Target, a DUF2620 domain-containing protein from Chloroflexota: MATIYIGGVGKADLKRLLEQRRDPTLNVVVSNDLEAGQLLKRRSDAYYIGTCHTGAGGSLGALMAFLGRQRCHTFGRQARVSVEEVQKLLAAGIRAFGVSVDQINTVVPVLVEAIQSYQPPRS

Starting nanobody, numbered sequentially rather than by an antibody scheme: QLQLVESGGGLVQAGGSMRLSCAASRNFSRYVIGWHRQAPGKQRELVAKIYRRATSYADSVKGRFTISRDNTKNTVYLQMNSLKVEDTAVYYCAAYNFRTQDGYWGQGTQVTVSS

Co-folded model of the target and the binder:
């Protein structure tokens, strides 16, 4: 089952956003970059959304070192993303996403929809 | 507004098979559809979901349960094989639309797996 781990400085706001949407098919777990990094290394159906103030690499922290940059993607403060663009990132192997706290409301819903429509490779 | 009606539950022996249906009152092709279950004294858990062509399953049911959709009949199915006593629960169909942020639940259907 696809599980979205969330963390970083905006994790409380992110949890609130996702709970307000009341999507019964969404599985969200509050975590941190160290714990999530180990889970994502073991599971192809695990995803991470990290948050920071700038939207730079700090939103992912240790995940970049643990998973490698080829599995991580950060959005800038003025990112504009579509479900199709995120699906291309998922197909390329990206599983950890960094988001600026001031873009949680615009970027995270797109990430979630793309993850929900994505069929991960078997095993 | 979307209405969901589950059917197909009942009593089945362990090792057996059963197919649940979730009929929608109108076209649901743009919805995420999930099957949840709740056993007595336990929290409700999502066991399978389908969105467009993507499917995913809880670890406890992988390889035994299959979710599928027939958009011409506005129906989602849950095929349950190799049933175990621990699969005994009320099964709920749920739907969510990302654009409207509307979510809907069915009333549930009982599945009882006897040894």
């Amino acid at each position: 089952m696809a599980t979205i781990y969330i963390g970083g400085v905006g994790k409380a706001d992110l949890k609130r956003l996702l709970e307000q949407r009341r999507d019964p098919t969404l599985n969200v777990v509050v975590s941190n970059d160290l714990e999530a990094g180990q889970l994502l290394k073991r599971r192809s159906d695990a995803y991470y959304i990290g948050t920071c103030h700038t939207g730079a690499g700090g939103s992912l922290g240790a995940l970049m070192a643990f998973l490698g940059r080829q599995r991580c993607h950060t959005f800038g403060r003025q990112a504009r993303v579509s479900v199709e663009e995120v699906q291309k990132l998922l197909a390329a192997g990206i599983r950890a996403f960094g988001v600026s706290v001031d873009q949680i409301n615009t970027v995270v819903p797109v990430l979630v929809e793309a993850i929900q429509s994505y069929q991960p490779p078997r095993s | 507004q979307l209405q969901l009606v589950e059917s197909g539950g009942g009593l089945v022996q362990a090792g057996g098979s059963m197919r649940l249906s979730c009929a929608a009152s109108r076209n649901f092709s743009r919805y995420v559809i999930g099957w949840h279950r709740q056993a007595p004294g336990k929290q409700r858990e999502l066991v399978a979901k389908i969105y467009r062509r993507a499917t995913s399953y809880a670890d406890s049911v992988k390889g035994r349960f299959t979710i599928s959709r027939d958009n011409t009949k506005n129906t989602v199915y849950l095929q349950m094989n190799s049933l175990k006593v621990e699969d005994t629960a009320v099964y709920y169909c749920a739907a969510y639309n990302f654009r409207t942020q509307d979510g809907y639940w069915g009333q549930g259907t009982q599945v009882t797996v006897s040894s």

Every structure and binding outcome described here was computed rather than measured.

## Design 1: position 95

Changing A to F at position 95, in the binder's CDR3, lost to the starting design on predicted affinity. The alanine had only grazed target P24, and the variant could not be placed reliably. The ring may have had too little room.

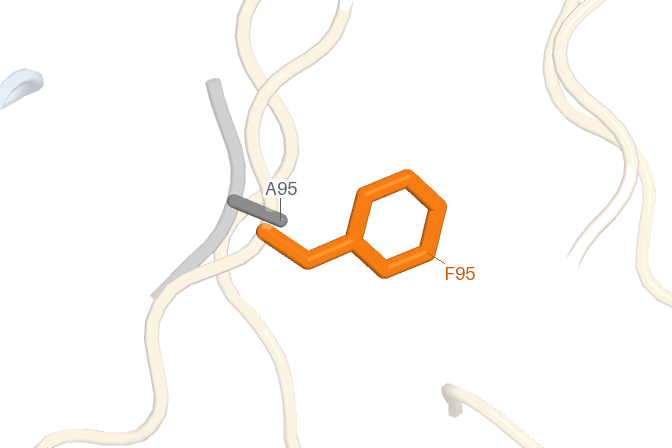
A to F at position 95, with the old side chain gray and the new one orange; target residues, blue in close-ups, were too distant to draw. In every panel, a dashed line is a polar contact in that particular model; the text goes by what most predictions agree on, which may be fewer bonds.

## Design 2: position 101

With Q to W at position 101, in CDR3, modelled affinity was higher than the starting design's. The glutamine had rested against target R21, while the larger indole reached both R21 and L17, probably burying more nonpolar surface. Binder V32 also gained contact with target Q116, and binder Y96 gained a hydrogen bond to R21. This became the working design.

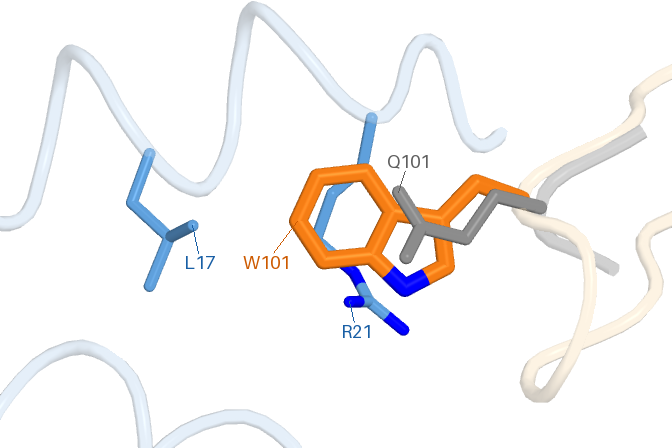
Q to W at position 101, with target L17 and R21.

## Design 3: position 95

A to F at position 95, now alongside W101, was expected to weaken the complex greatly relative to the working design. Again no dependable pose emerged. Since the alanine hardly met target P24, the trouble may have lain in the shape of the binder's own loop.

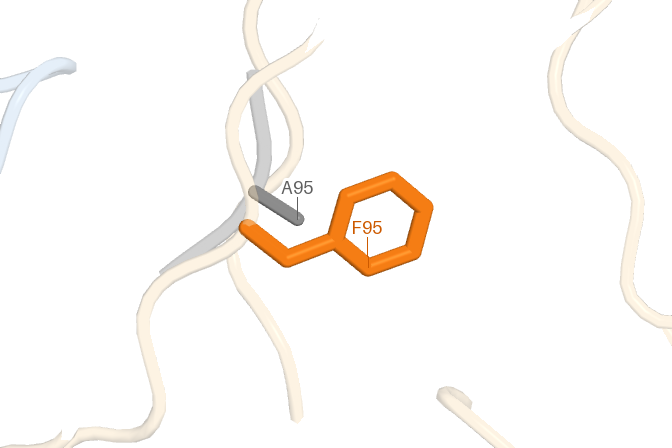
A to F at position 95, with no target residue near enough to draw.

## Design 4: position 54

After A to H at position 54, in CDR2, predicted affinity sank far below the working design's. The alanine had nestled against target S117, Y118 and Q119, where a helix gives way to a loop. The variant had no clear placement, suggesting that a spot suited to a methyl group could not take an imidazole.

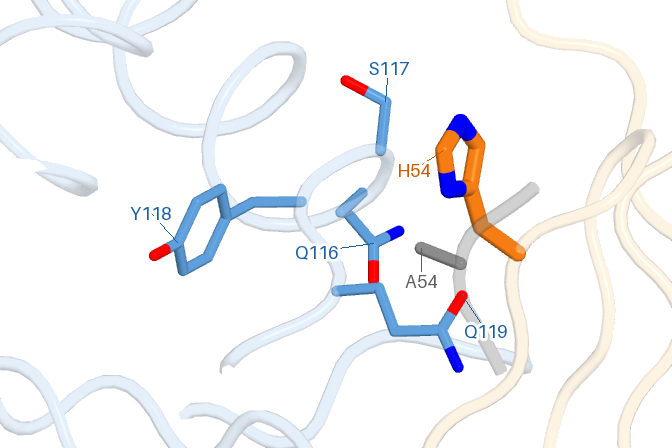
A to H at position 54, with target Q116 through Q119.

## Design 5: positions 53, 96 and 98

R to T at position 53, Y to D at position 96 and F to D at position 98 together lost heavily to the working design on predicted affinity. R53 in CDR2 had only brushed target Q119. In CDR3, however, Y96 had covered target R21 through P24, and F98 had lain on the target helix at V112, E113 and Q116. No reliable pose remained, plausibly because two rings gave way to negative charges near target D23 and E113.

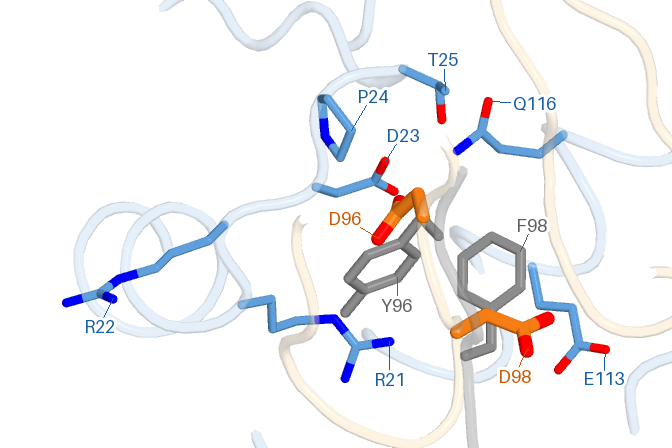
Y to D at position 96 and F to D at position 98, laid onto the earlier pose, with target R21 through T25, E113 and Q116.

## Design 6: position 98

With F to N at position 98, computed affinity was lower than the working design's. The small polar amide gave up the ring's packing on the helix and only skimmed target R21 and E113. Binder H36 and A94 lost contacts with target P24, as did binder V32 with target Q116. New packing of binder K49 on target T25 and binder W101 on target D23 apparently did not compensate.

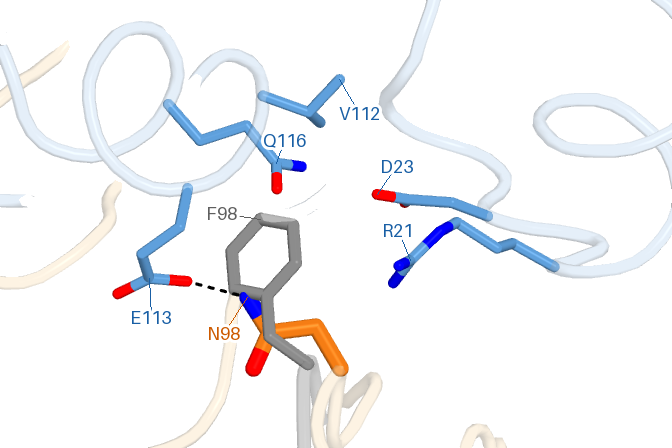
F to N at position 98, with target R21, V112, E113 and Q116.

## Design 7: position 56

S to Y at position 56, in CDR2, was expected to make the complex much weaker than the working design's. The serine had lightly touched target M1 and A2. The variant found no convincing pose, perhaps because tyrosine was too bulky beside the target's N-terminus.

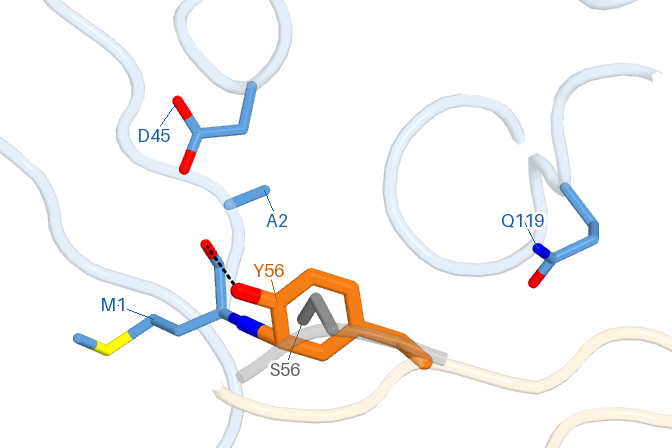
S to Y at position 56, with target M1, A2, D45 and Q119.

## Design 8: positions 34, 49 and 98

With G to Y at position 34, K to Q at position 49 and F to S at position 98, predicted affinity fell far below the working design's. G34 in CDR1 had just reached target T25, while K49 in CDR2 had leaned on target M1 and hydrogen-bonded to Q116. The variant's pose was uncertain, and crowding at 34, loss of the lysine or loss of the F98 ring could each have contributed.

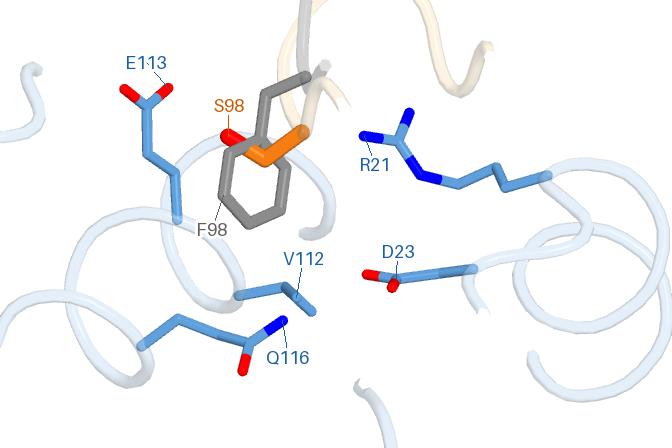
F to S at position 98, laid onto the earlier pose, with target V112, E113 and Q116.

## Design 9: positions 34, 95 and 96

Against the working design, G to N at position 34, A to L at position 95 and Y to P at position 96 lost by a wide margin on modelled affinity. Two small residues at the edge of target T25 and P24 grew, and proline removed the side chain that had hydrogen-bonded to target R21 and covered the following loop. No trustworthy pose resulted, and the three effects could not be separated.

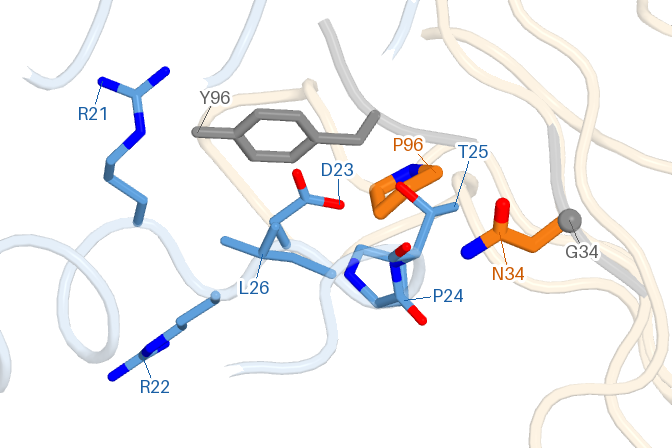
Y to P at position 96 and G to N at position 34, laid onto the earlier pose, with target R21 through L26.

## Design 10: position 98

With F to R at position 98, predicted affinity was much lower than the working design's. Arginine could in principle pair with target E113, but no settled pose appeared. A flexible, charged chain was probably a poor substitute for a ring against target V112.

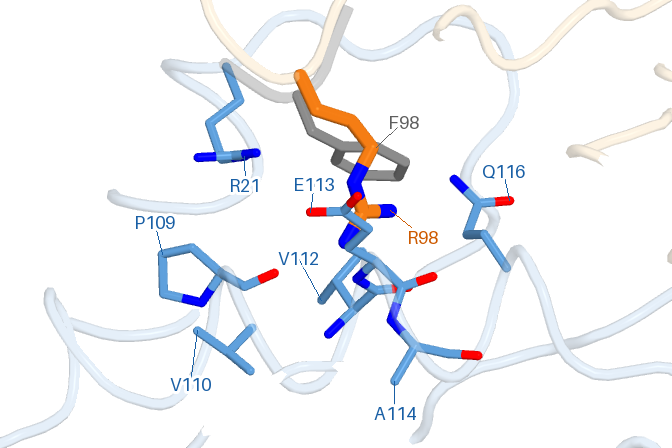
F to R at position 98, laid onto the earlier pose, with target P109, V112, E113 and Q116.

## Design 11: positions 33, 57 and 98

I to F at position 33, Y to V at position 57 and F to L at position 98 were together expected to weaken the working design's complex greatly. I33 in CDR1 had scarcely met target T25, Y57 in CDR2 had shared a backbone-to-backbone hydrogen bond with target M1, and F98 had covered the helix. Valine could make the same backbone bond, but without a reliable pose its fate was unknown.

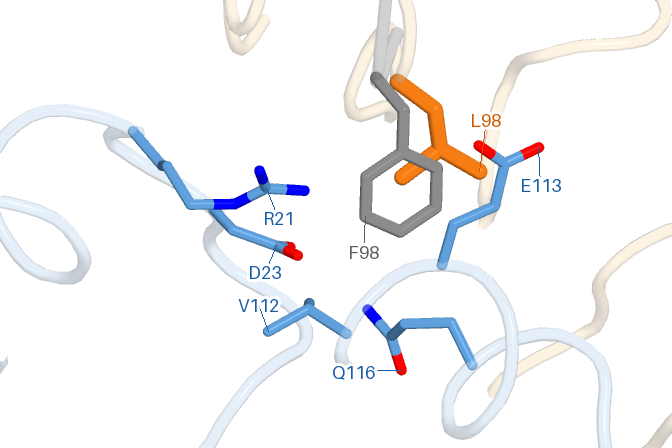
F to L at position 98, with target V112, E113 and Q116.

## Design 12: position 98

With F to L at position 98 alone, predicted affinity dropped below the working design's. The pose was again uncertain, and hydrophobicity alone seemed unable to replace the flat ring on target V112, E113 and Q116. The loss was smaller than in design 11, suggesting that one or both of the other changes there had added harm.

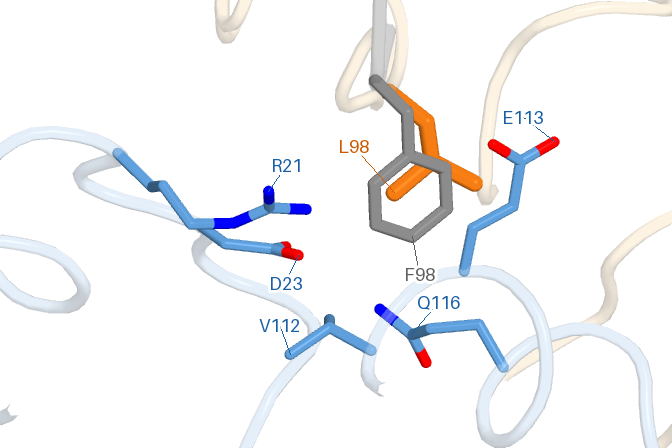
F to L at position 98, with target R21, D23, V112, E113 and Q116.

## Design 13: positions 28, 56 and 101

Against the working design, F to I at position 28, S to N at position 56 and W to Q at position 101 won by a wide margin on predicted affinity. Position 28, in CDR1, had no lasting target contact before or after. N56 hydrogen-bonded to the backbone of target A2, which the shorter serine had only brushed. Q101 gave up target L17 but stayed against R21 and hydrogen-bonded to it. Binder K49 gained packing on target T25, while the V32 and Y96 contacts gained in design 2 disappeared.

The new bond from N56 was a plausible contributor, but no variant isolated it. All three changes were carried forward as the working design.

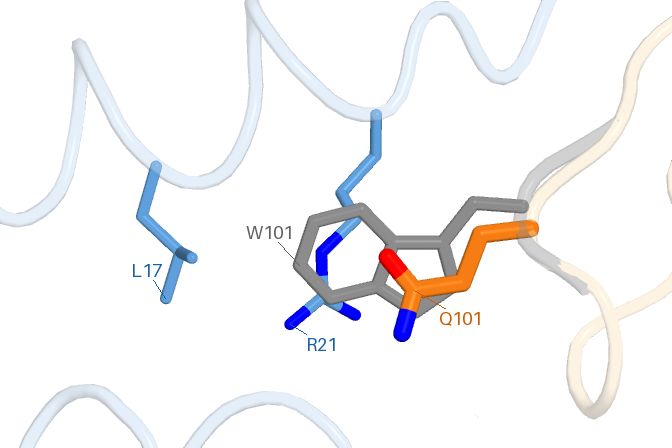
W to Q at position 101, with target L17 and R21.

## Design 14: position 51

With Y to Q at position 51, in CDR2, computed affinity was far lower than the new working design's. The tyrosine had hydrogen-bonded to target E113 and lain across E113, Q116 and S117. The variant could not be placed with confidence. Glutamine can also form hydrogen bonds, so the ring's reach and surface probably mattered.

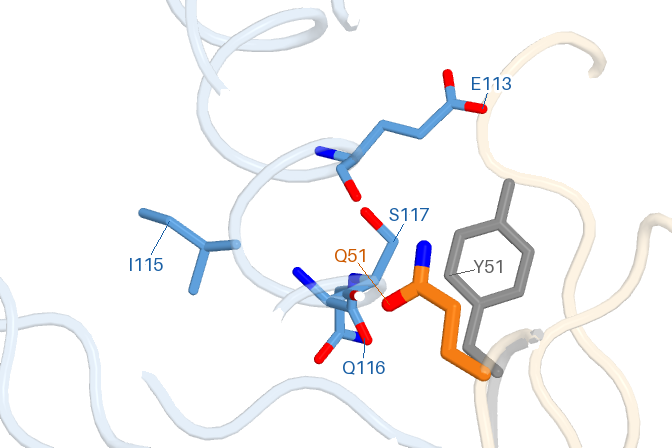
Y to Q at position 51, laid onto the earlier pose, with target E113, Q116 and S117.

## Design 15: position 34

G to S at position 34 was expected to weaken the complex relative to the working design. Both residues only grazed target T25, so direct contact did not explain this. Elsewhere, binder H36, K49 and N56 lost hydrogen bonds to the target backbone at P24, T25 and A2, respectively. Binder K49 and Y96 gained bonds to the backbone of target Q116 and R21, and binder R52 formed a salt bridge with target E113. Even this small side chain may have shifted how the binder sat.

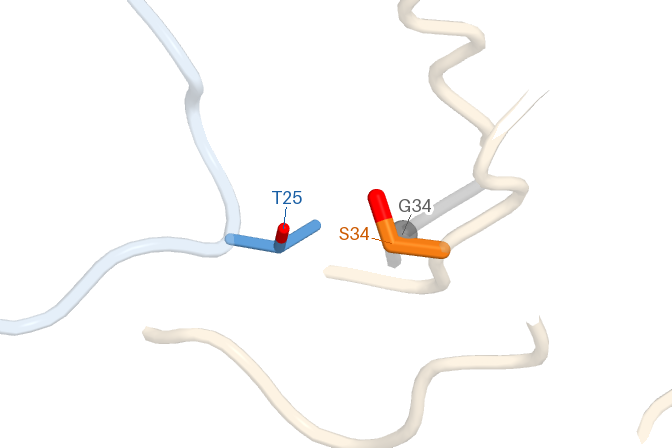
G to S at position 34, with target T25.

## Design 16: position 94

After A to F at position 94, in CDR3, modelled affinity sank far below the working design's. The alanine had sat against target P24, as had framework residues H36 and W105. No credible pose was found, possibly because the ring filled the space the proline needed.

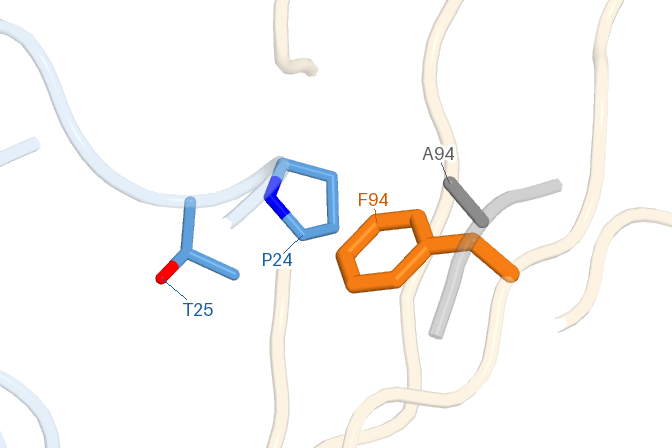
A to F at position 94, with target P24 and T25.

## Design 17: position 98

F to H at position 98 lost heavily to the working design on predicted affinity. The variant had no dependable pose. Histidine kept a flat ring, but a smaller, more polar one that presumably suited the patch at target V112, E113 and Q116 less well.

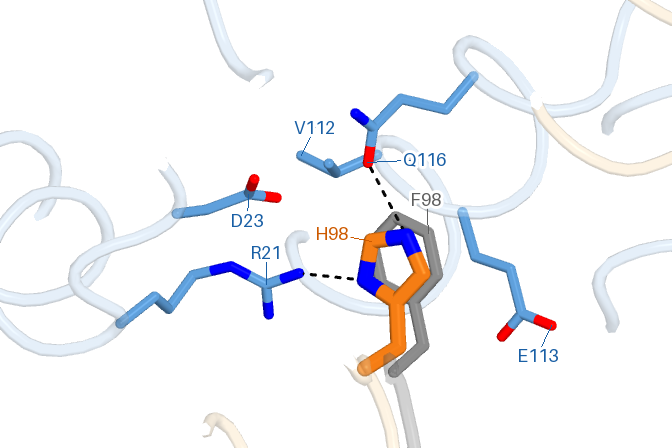
F to H at position 98, with target V112, E113 and Q116.

## What the predictions favored

Design 13 was the best overall: QLQLVESGGGLVQAGGSMRLSCAASRNISRYVIGWHRQAPGKQRELVAKIYRRATNYADSVKGRFTISRDNTKNTVYLQMNSLKVEDTAVYYCAAYNFRTQDGYWGQGTQVTVSS

It differed from the start only by F to I at position 28 and S to N at position 56, and its predicted affinity was far higher. Its interface was modelled with moderate confidence.

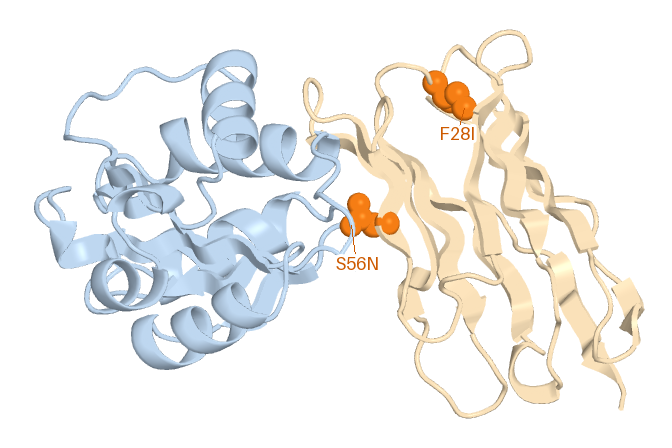
The whole final complex, with the target pale blue, the binder pale orange and the changed side chains I28 and N56 as orange spheres.

The predictions favored aromatic binder residues against the target helix from V112 to S117. Phenylalanine at 98 outranked asparagine, leucine, arginine and histidine, and tyrosine at 51 far outranked glutamine. Binder Y96 covered target R21 through P24, and binder K49 linked target M1, T25 and Q116, though these two were only changed in combinations.

Beside the target's N-terminus, the best design used asparagine at 56 to reach the backbone, together with isoleucine at 28 away from the interface. At 101, both glutamine and tryptophan lay against target R21, and tryptophan was favored in the only direct comparison.

Small residues were preferred near target P24 and T25 (binder G34, A94 and A95) and at the end of the helix (binder A54). The predictions argued against enlarging these, placing a bulky ring at 56, or trading away the aromatic side chains at 51 and 98.